# Side-chain recognition at the strands of a cyanovirin-N domain protein

The target was a cyanovirin-N domain-containing protein from an unclassified Pseudogymnoascus, possibly one domain of the full protein: MHFTGTALSLLLALPLPLANPCASGEIGIGYTVFTSIGTGPGGPGPTHVDSTIFADNCDTLDNAADRSNFCTASWSDGYGASCYENDALSVLVPGQLYFPCYKPSGNGLCGNFLFGHAQVFFCCQKLG

The starting design was an 86-residue minibinder: QSDDVKAYRRERDGAVFFLIIFRGNPIAQRVKKDGKVRMSYDLPPEDADALRRALDRVARQFGGVRFRVRPNEEDPNKLDVEAELL

The predicted pose of the binder on its target:
Amino acid sequence: MHFTGTALSLLLALPLPLANPCASGEIGIGYTVFTSIGTGPGGPGPTHVDSTIFADNCDTLDNAADRSNFCTASWSDGYGASCYENDALSVLVPGQLYFPCYKPSGNGLCGNFLFGHAQVFFCCQKLG
Amino acid sequence: QSDDVKAYRRERDGAVFFLIIFRGNPIAQRVKKDGKVRMSYDLPPEDADALRRALDRVARQFGGVRFRVRPNEEDPNKLDVEAELL
């Protein structure tokens, strides 16, 4: 099999950086999921889910620890979400309302960590 | 203030979205074509008449939509808003 020679583009293809799930100027809302995975005597720990509001570059704008439903999460002052049947409709950050929200066309991944991932479930357009 | 309302209408993915800012409170709804949606908001019952008037103005502005306001039967500190596309 000589695919290694003729598949040079495949062997030299670097992993593409994760595409941001939301367009420039939008924000995302979803979850940060992580598991404590150790090689120590205790072994892997439990999985944790935080509700998270993301910038368009996947930076965390706000995080609600141990909240697996962003529609009922307790956000920091000036942050919030409005939902219908667990779908986000709008998201508030300090000084800016984002509306409407929609599901990203891809998988919504905002990074993949050794022990978890961050995932956007809705992207929200900047209002005005 | 009670007479002033900011309202936005957007269409996306086969649904019409409304955002109405009423006395600083965002009222957001998503209504599918030929659909009706009812949601509850943390608004005191004494605001119901003012909210009805504001939503009637929004309905006249955009056309093709009807809003209705009712007290929430389970929580007296909430109002229900129903949006229906016509």

The site lay mostly on the target's strands. It offered the nonpolar side chains L89, L97, F99 and P100, the tyrosines Y84 and Y102, the acidic D87 and, in a loop, L127. Four binder strands faced it. Strand 1 presented Y8, R10 and R12, strand 2 F17 and L19, strand 3 A28 and R30, and strand 4 V37 and M39.

None of these binders was made or tested, and all structures and binding effects are predictions. Each round edited the template, the best design up to that point, and was compared with it. Edits always refer to binder residues.

## The arginines and the surface around target L97

Round 1 made R10A+L19R. Binder R10 had rested against target F99 and P100, and binder L19 against target L97 and F99. Computed binding went down, and the variant had no reliable docked structure. Removing a long side chain and placing a charge against nonpolar residues could each have hurt.

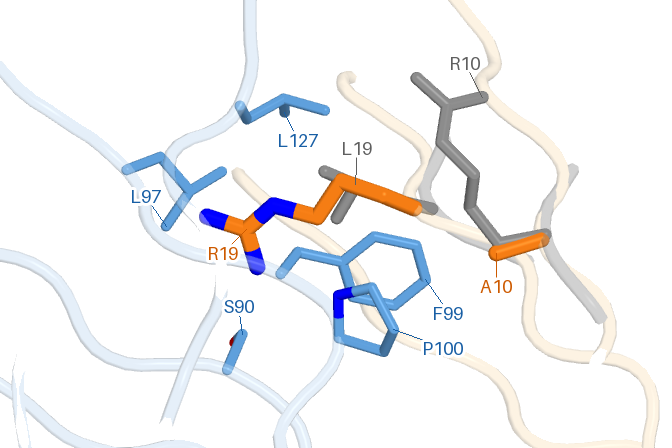
R10A+L19R near target L97, F99 and P100, overlaid on the template's pose, with old side chains gray, new ones orange and target residues blue. The close-ups each come from a single predicted structure, whose polar contacts are dashed; the text follows the consensus of the predictions, so the two can differ.

Round 2 tried R12I+R30H. R12 had touched target Y102, while R30 had formed a salt bridge with target D87 and leaned on L89. The variant was predicted to bind more weakly, and its position on the target was uncertain. Histidine, shorter than arginine and usually neutral, was probably a poor partner for D87, though R12I may have contributed.

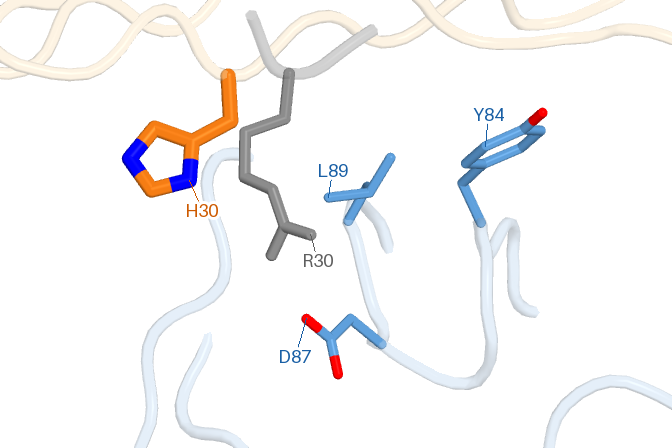
R30H beside target Y84, D87 and L89.

In round 3, Y8L+R30S replaced the tyrosine lying against target L127 and the arginine paired with target D87. The result was a predicted loss, with no dependable placement of the binder. Serine cannot form a salt bridge, but its effect could not be separated from that of losing the aromatic ring.

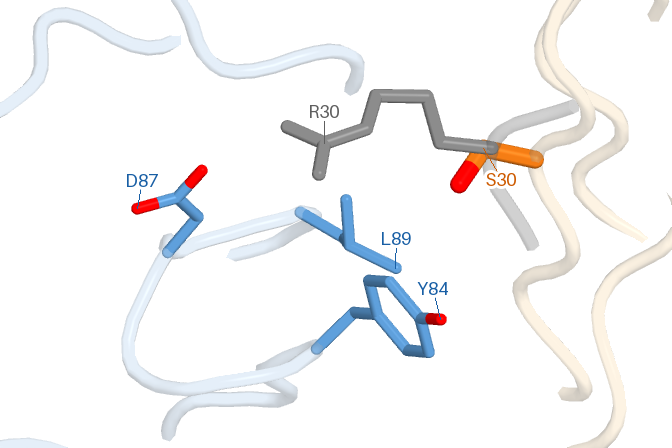
R30S near target Y84, D87 and L89, overlaid on the template's pose.

Round 4 introduced P26I on strand 3, where the proline had made no consistent contact with the target. Computed binding went up sharply, and the variant became the template. I26 packed against target L97. The likely benefit was added nonpolar contact, and isoleucine also suits a strand better than proline does.

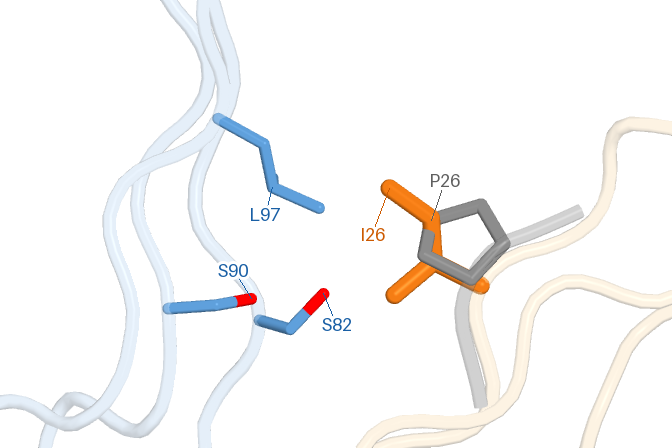
P26I with target S82, S90 and L97.

Round 5 made R30A alone, removing the side chain that touched target D87 and L89 and formed the salt bridge. The edit was predicted to destabilize the complex. A30 touched target Y84 and binder K32 gained a hydrogen bond to that tyrosine, while binder F17 lost target P100. The new contacts apparently could not replace the charge pair and the arginine's packing.

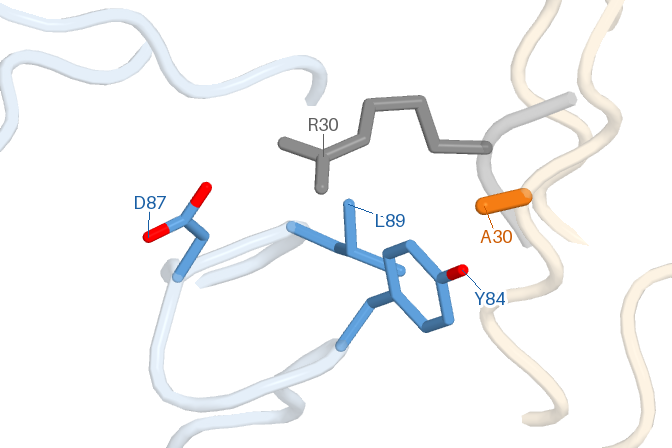
R30A among target Y84, D87 and L89.

## Strands 1 to 3, across target F99 and L89

Round 6 applied R10Q+R12Q to the arginines covering target F99, P100 and Y102. A large predicted loss followed, and no trustworthy complex emerged. Arginine can lay its long chain and flat, charged tip against rings, and the shorter, neutral glutamine may have been inadequate at one or both positions.

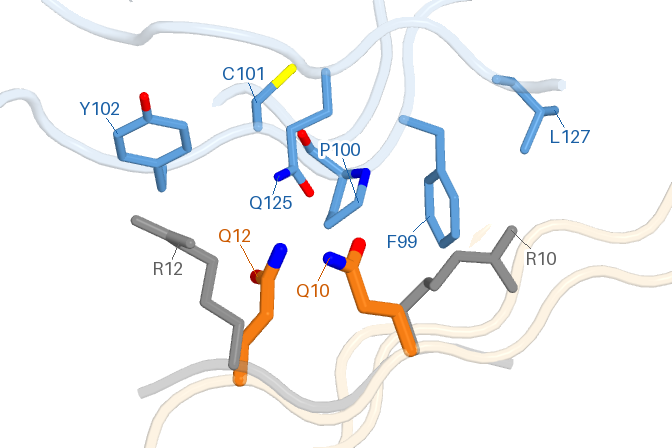
R10Q+R12Q near target F99, P100 and Y102, overlaid on the template's pose.

Round 7 tested F17H. The phenylalanine had spanned target L89, F99 and P100. The variant was predicted to bind more tightly and was adopted as the template. H17 kept F99 and P100 but left L89, which binder M39 now touched. A smaller ring may have preserved the useful packing while letting neighboring side chains settle.

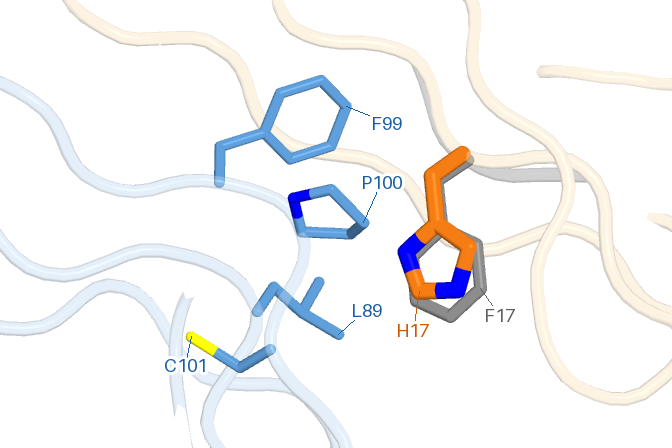
F17H beside target L89, F99 and P100.

Round 8 paired two conservative edits, R10K+L19M, at residues touching target F99 and P100, and L97 and F99, respectively. Computed binding fell. Both replacements kept the same partners, so the contacts offered no explanation. The shape of arginine's tip or leucine's branch may have mattered.

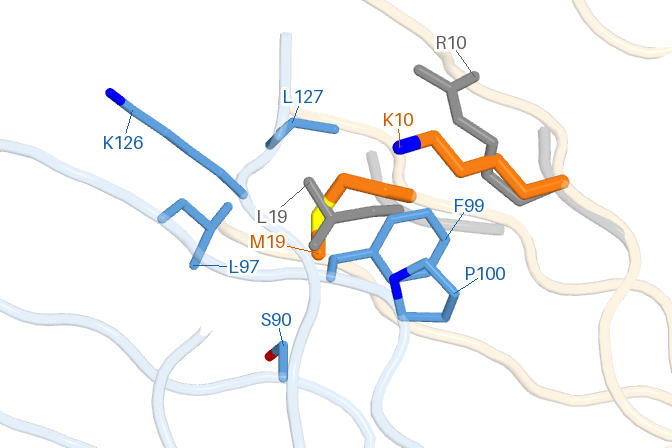
R10K+L19M facing target L97, F99 and P100.

Round 9 made Q29H+R30S. Q29 had only grazed target L89, whereas R30 had packed there and paired with target D87. The pair was predicted to destabilize the complex severely. H29 and S30 each merely brushed L89, and the salt bridge was gone. Given round 5, losing the arginine was the likelier cause, although Q29H was never tested alone.

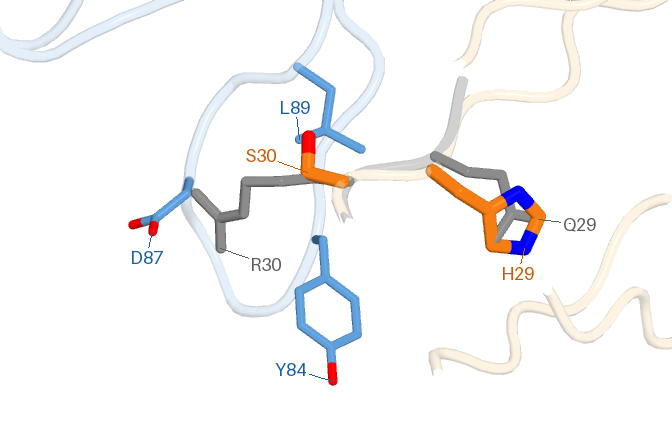
Q29H+R30S near target Y84, D87 and L89.

## Strands 2 and 4, between target L97 and Y84

In round 10, I21L+Y41Q changed an isoleucine that by then packed on target L97 and a tyrosine with no lasting target contact. This gave a predicted gain, and both edits entered the template. L21 made only glancing contact with L97, and Q41 stayed clear of the target. The contacts did not account for the gain, and neither edit could be credited separately.

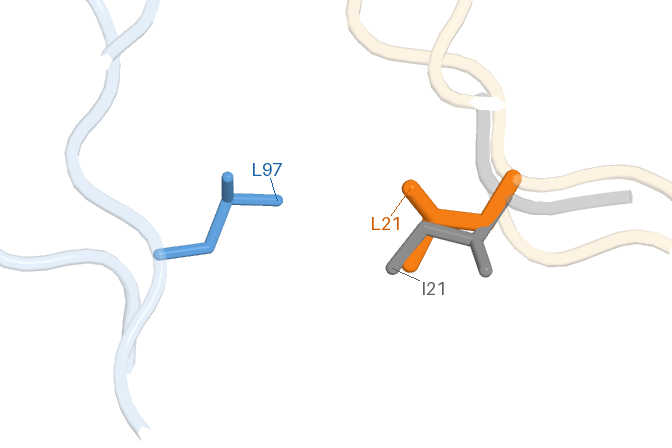
I21L next to target L97.

Round 11 shortened the leucine lying on target L97 and F99 with L19V. Computed binding went down. V19 still touched both, while binder R10 gained hydrogen bonds to the backbone of target F99 and K126 and a contact with L127. Valine probably filled the space less well, and the extra bonds did not compensate.

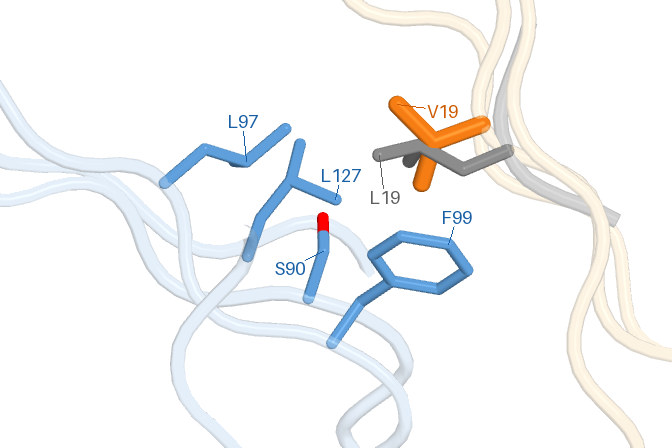
L19V with target L97, F99 and L127.

Round 12 made L19A at the same leucine, between target L97 and F99. The variant was predicted to bind more weakly. A19 reached only F99, and binder R10 made the same new contacts as in round 11. Both results suggested that leucine's nonpolar bulk was worth more than those hydrogen bonds.

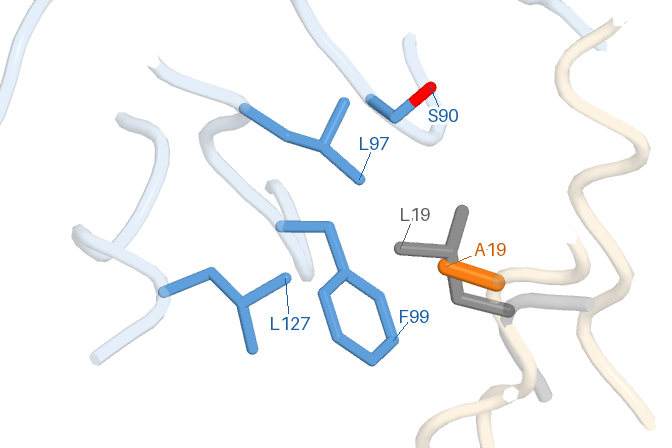
L19A with target L97, F99 and L127.

Round 13 introduced H17E where the histidine had lain against target F99 and P100. Computed binding dropped steeply, and the binder could not be placed with confidence. Glutamate has no ring to pack there, and burying its charge against nonpolar side chains would probably be costly.

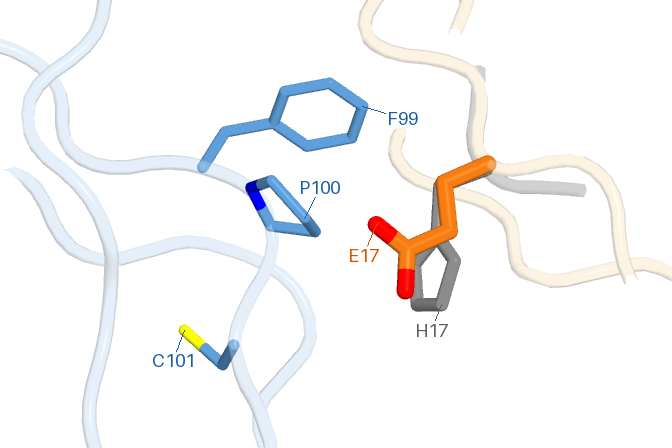
H17E near target F99, P100 and C101, overlaid on the template's pose.

Round 14 combined Q29M+M39K. Q29 had skimmed target L89, and M39 had packed against target Y84 and L89. The pair was predicted to stabilize the complex and was carried forward. M29 remained marginal, while K39 gave up L89, kept Y84 and hydrogen-bonded to target S82 and the backbone of C83. Lysine's carbon chain and polar tip plausibly suited this mixed surface, although no variant isolated that edit.

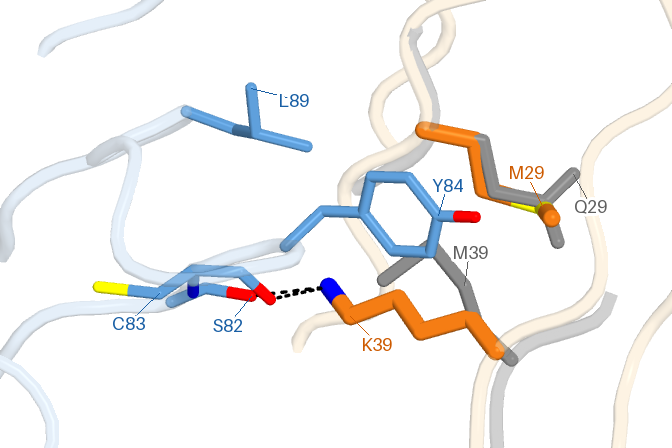
Q29M+M39K near target S82, C83, Y84 and L89.

## The central strands and their neighbors

Round 15 tried H17I+R38L. H17 had contacted target F99 and P100, and R38 had only brushed target Y84. The outcome was a large predicted loss. I17 touched L89 and F99 but missed P100, and L38 stayed peripheral. Binder Y8 gained target F99, while binder K39 lost its hydrogen bond to S82 and its packing on Y84. Either edit might have disturbed the lysine, which sat next to position 38.

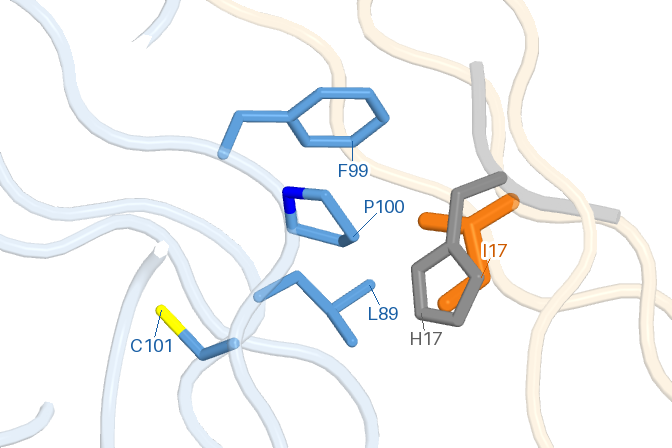
H17I among target L89, F99 and P100.

Round 16 made L21H+I26V. In this template both old residues packed on target L97, and I26 also reached target L92. The variant was predicted to bind far more weakly and had no well-defined docked position. A polar ring and a shorter branch may together have left the two target leucines poorly covered.

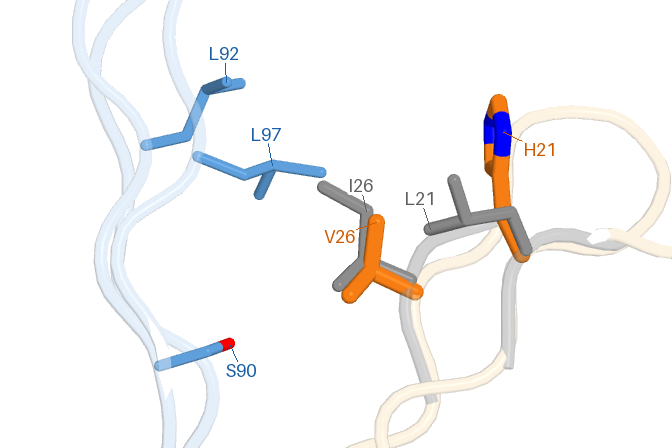
L21H+I26V near target S90, L92 and L97, overlaid on the template's pose.

In round 17, L19A+A28P altered the leucine now resting on target F99 and the alanine against target L89. Computed binding went down markedly. A19 retained F99, P28 touched target S82, L89 and S90, and binder R10 gained the contacts seen in round 12. Binder K39 lost both of its hydrogen bonds to the target. L19A had already been unfavorable in an earlier template, and proline, lacking a backbone NH, may also have distorted strand 3.

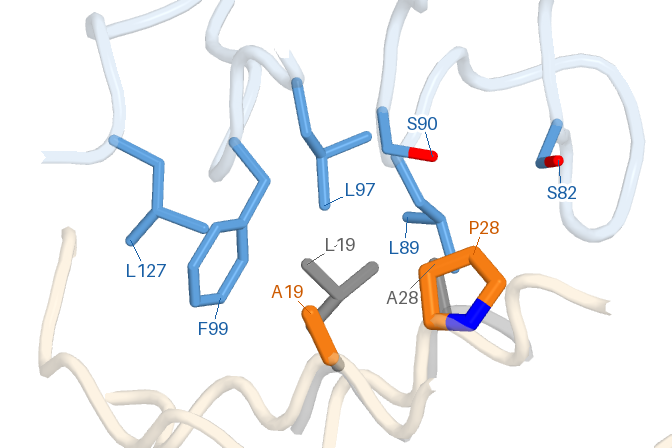
L19A+A28P with target S82, L89, S90, L97 and F99.

Round 18 tested H17Y+A28P, replacing the residues that met target F99 and P100, and L89, respectively. The pair was predicted to destabilize the complex. Y17 covered all three, P28 touched target S82 and L89, and binder Y8 and L19 gained target F99 and S90, respectively. However, binder I26 lost target L97, R30 lost L89, and K39 lost its bond to S82. That bond disappeared in both A28P variants, which pointed to the proline, though the larger ring may also have shifted the fit.

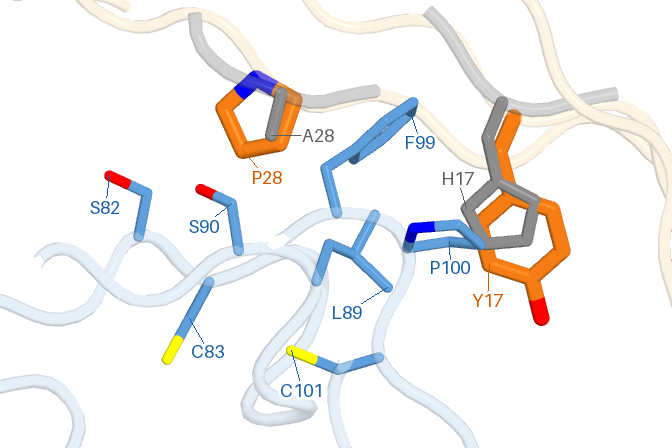
H17Y+A28P with target S82, L89, F99 and P100.

## The assembled interface

The best design overall came from round 14 and carried F17H+I21L+P26I+Q29M+M39K+Y41Q. Its interface was modelled with confidence, and it was predicted to bind much more tightly than the starting design.

Its sequence was: QSDDVKAYRRERDGAVHFLILFRGNIIAMRVKKDGKVRKSQDLPPEDADALRRALDRVARQFGGVRFRVRPNEEDPNKLDVEAELL

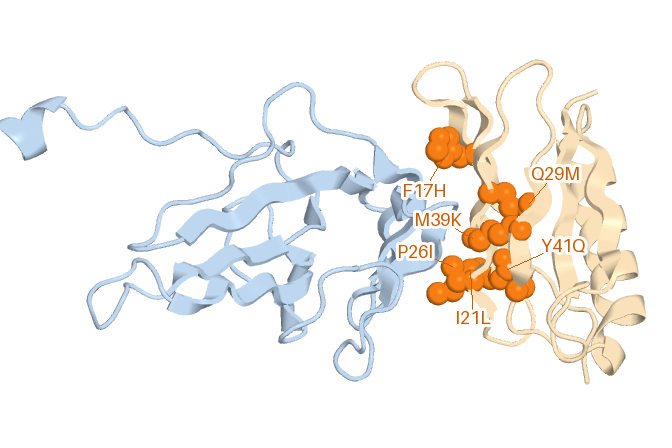
The final complex, with the target pale blue, the binder pale orange and the side chains that differ from the start shown as orange spheres.

The predictions favored nonpolar cover for target L92, L97 and F99, supplied by binder L19, L21 and I26. Isoleucine in place of proline at 26 gave the largest predicted gain from a single edit, and leucine at 19 outperformed smaller side chains. At 17, against target F99 and P100, the compact ring of histidine was preferred.

Around this center, the predictions favored long, basic side chains. Binder R30 paired with target D87, K39 lay along Y84 and bonded to S82 and C83, and R10 and R12 covered F99, P100 and Y102. The evidence for positions 10, 12 and 39 came only from paired edits. Binder Y8 on target L127, A28 on L89 and V37 on Y84 completed the interface, though none was varied alone.

The predictions argued against an acid at 17, a smaller residue at 19, giving up the arginine at 30 and, less certainly, a proline at 28. New contacts brought no predicted gain when they came at the expense of leucine's packing or the salt bridge.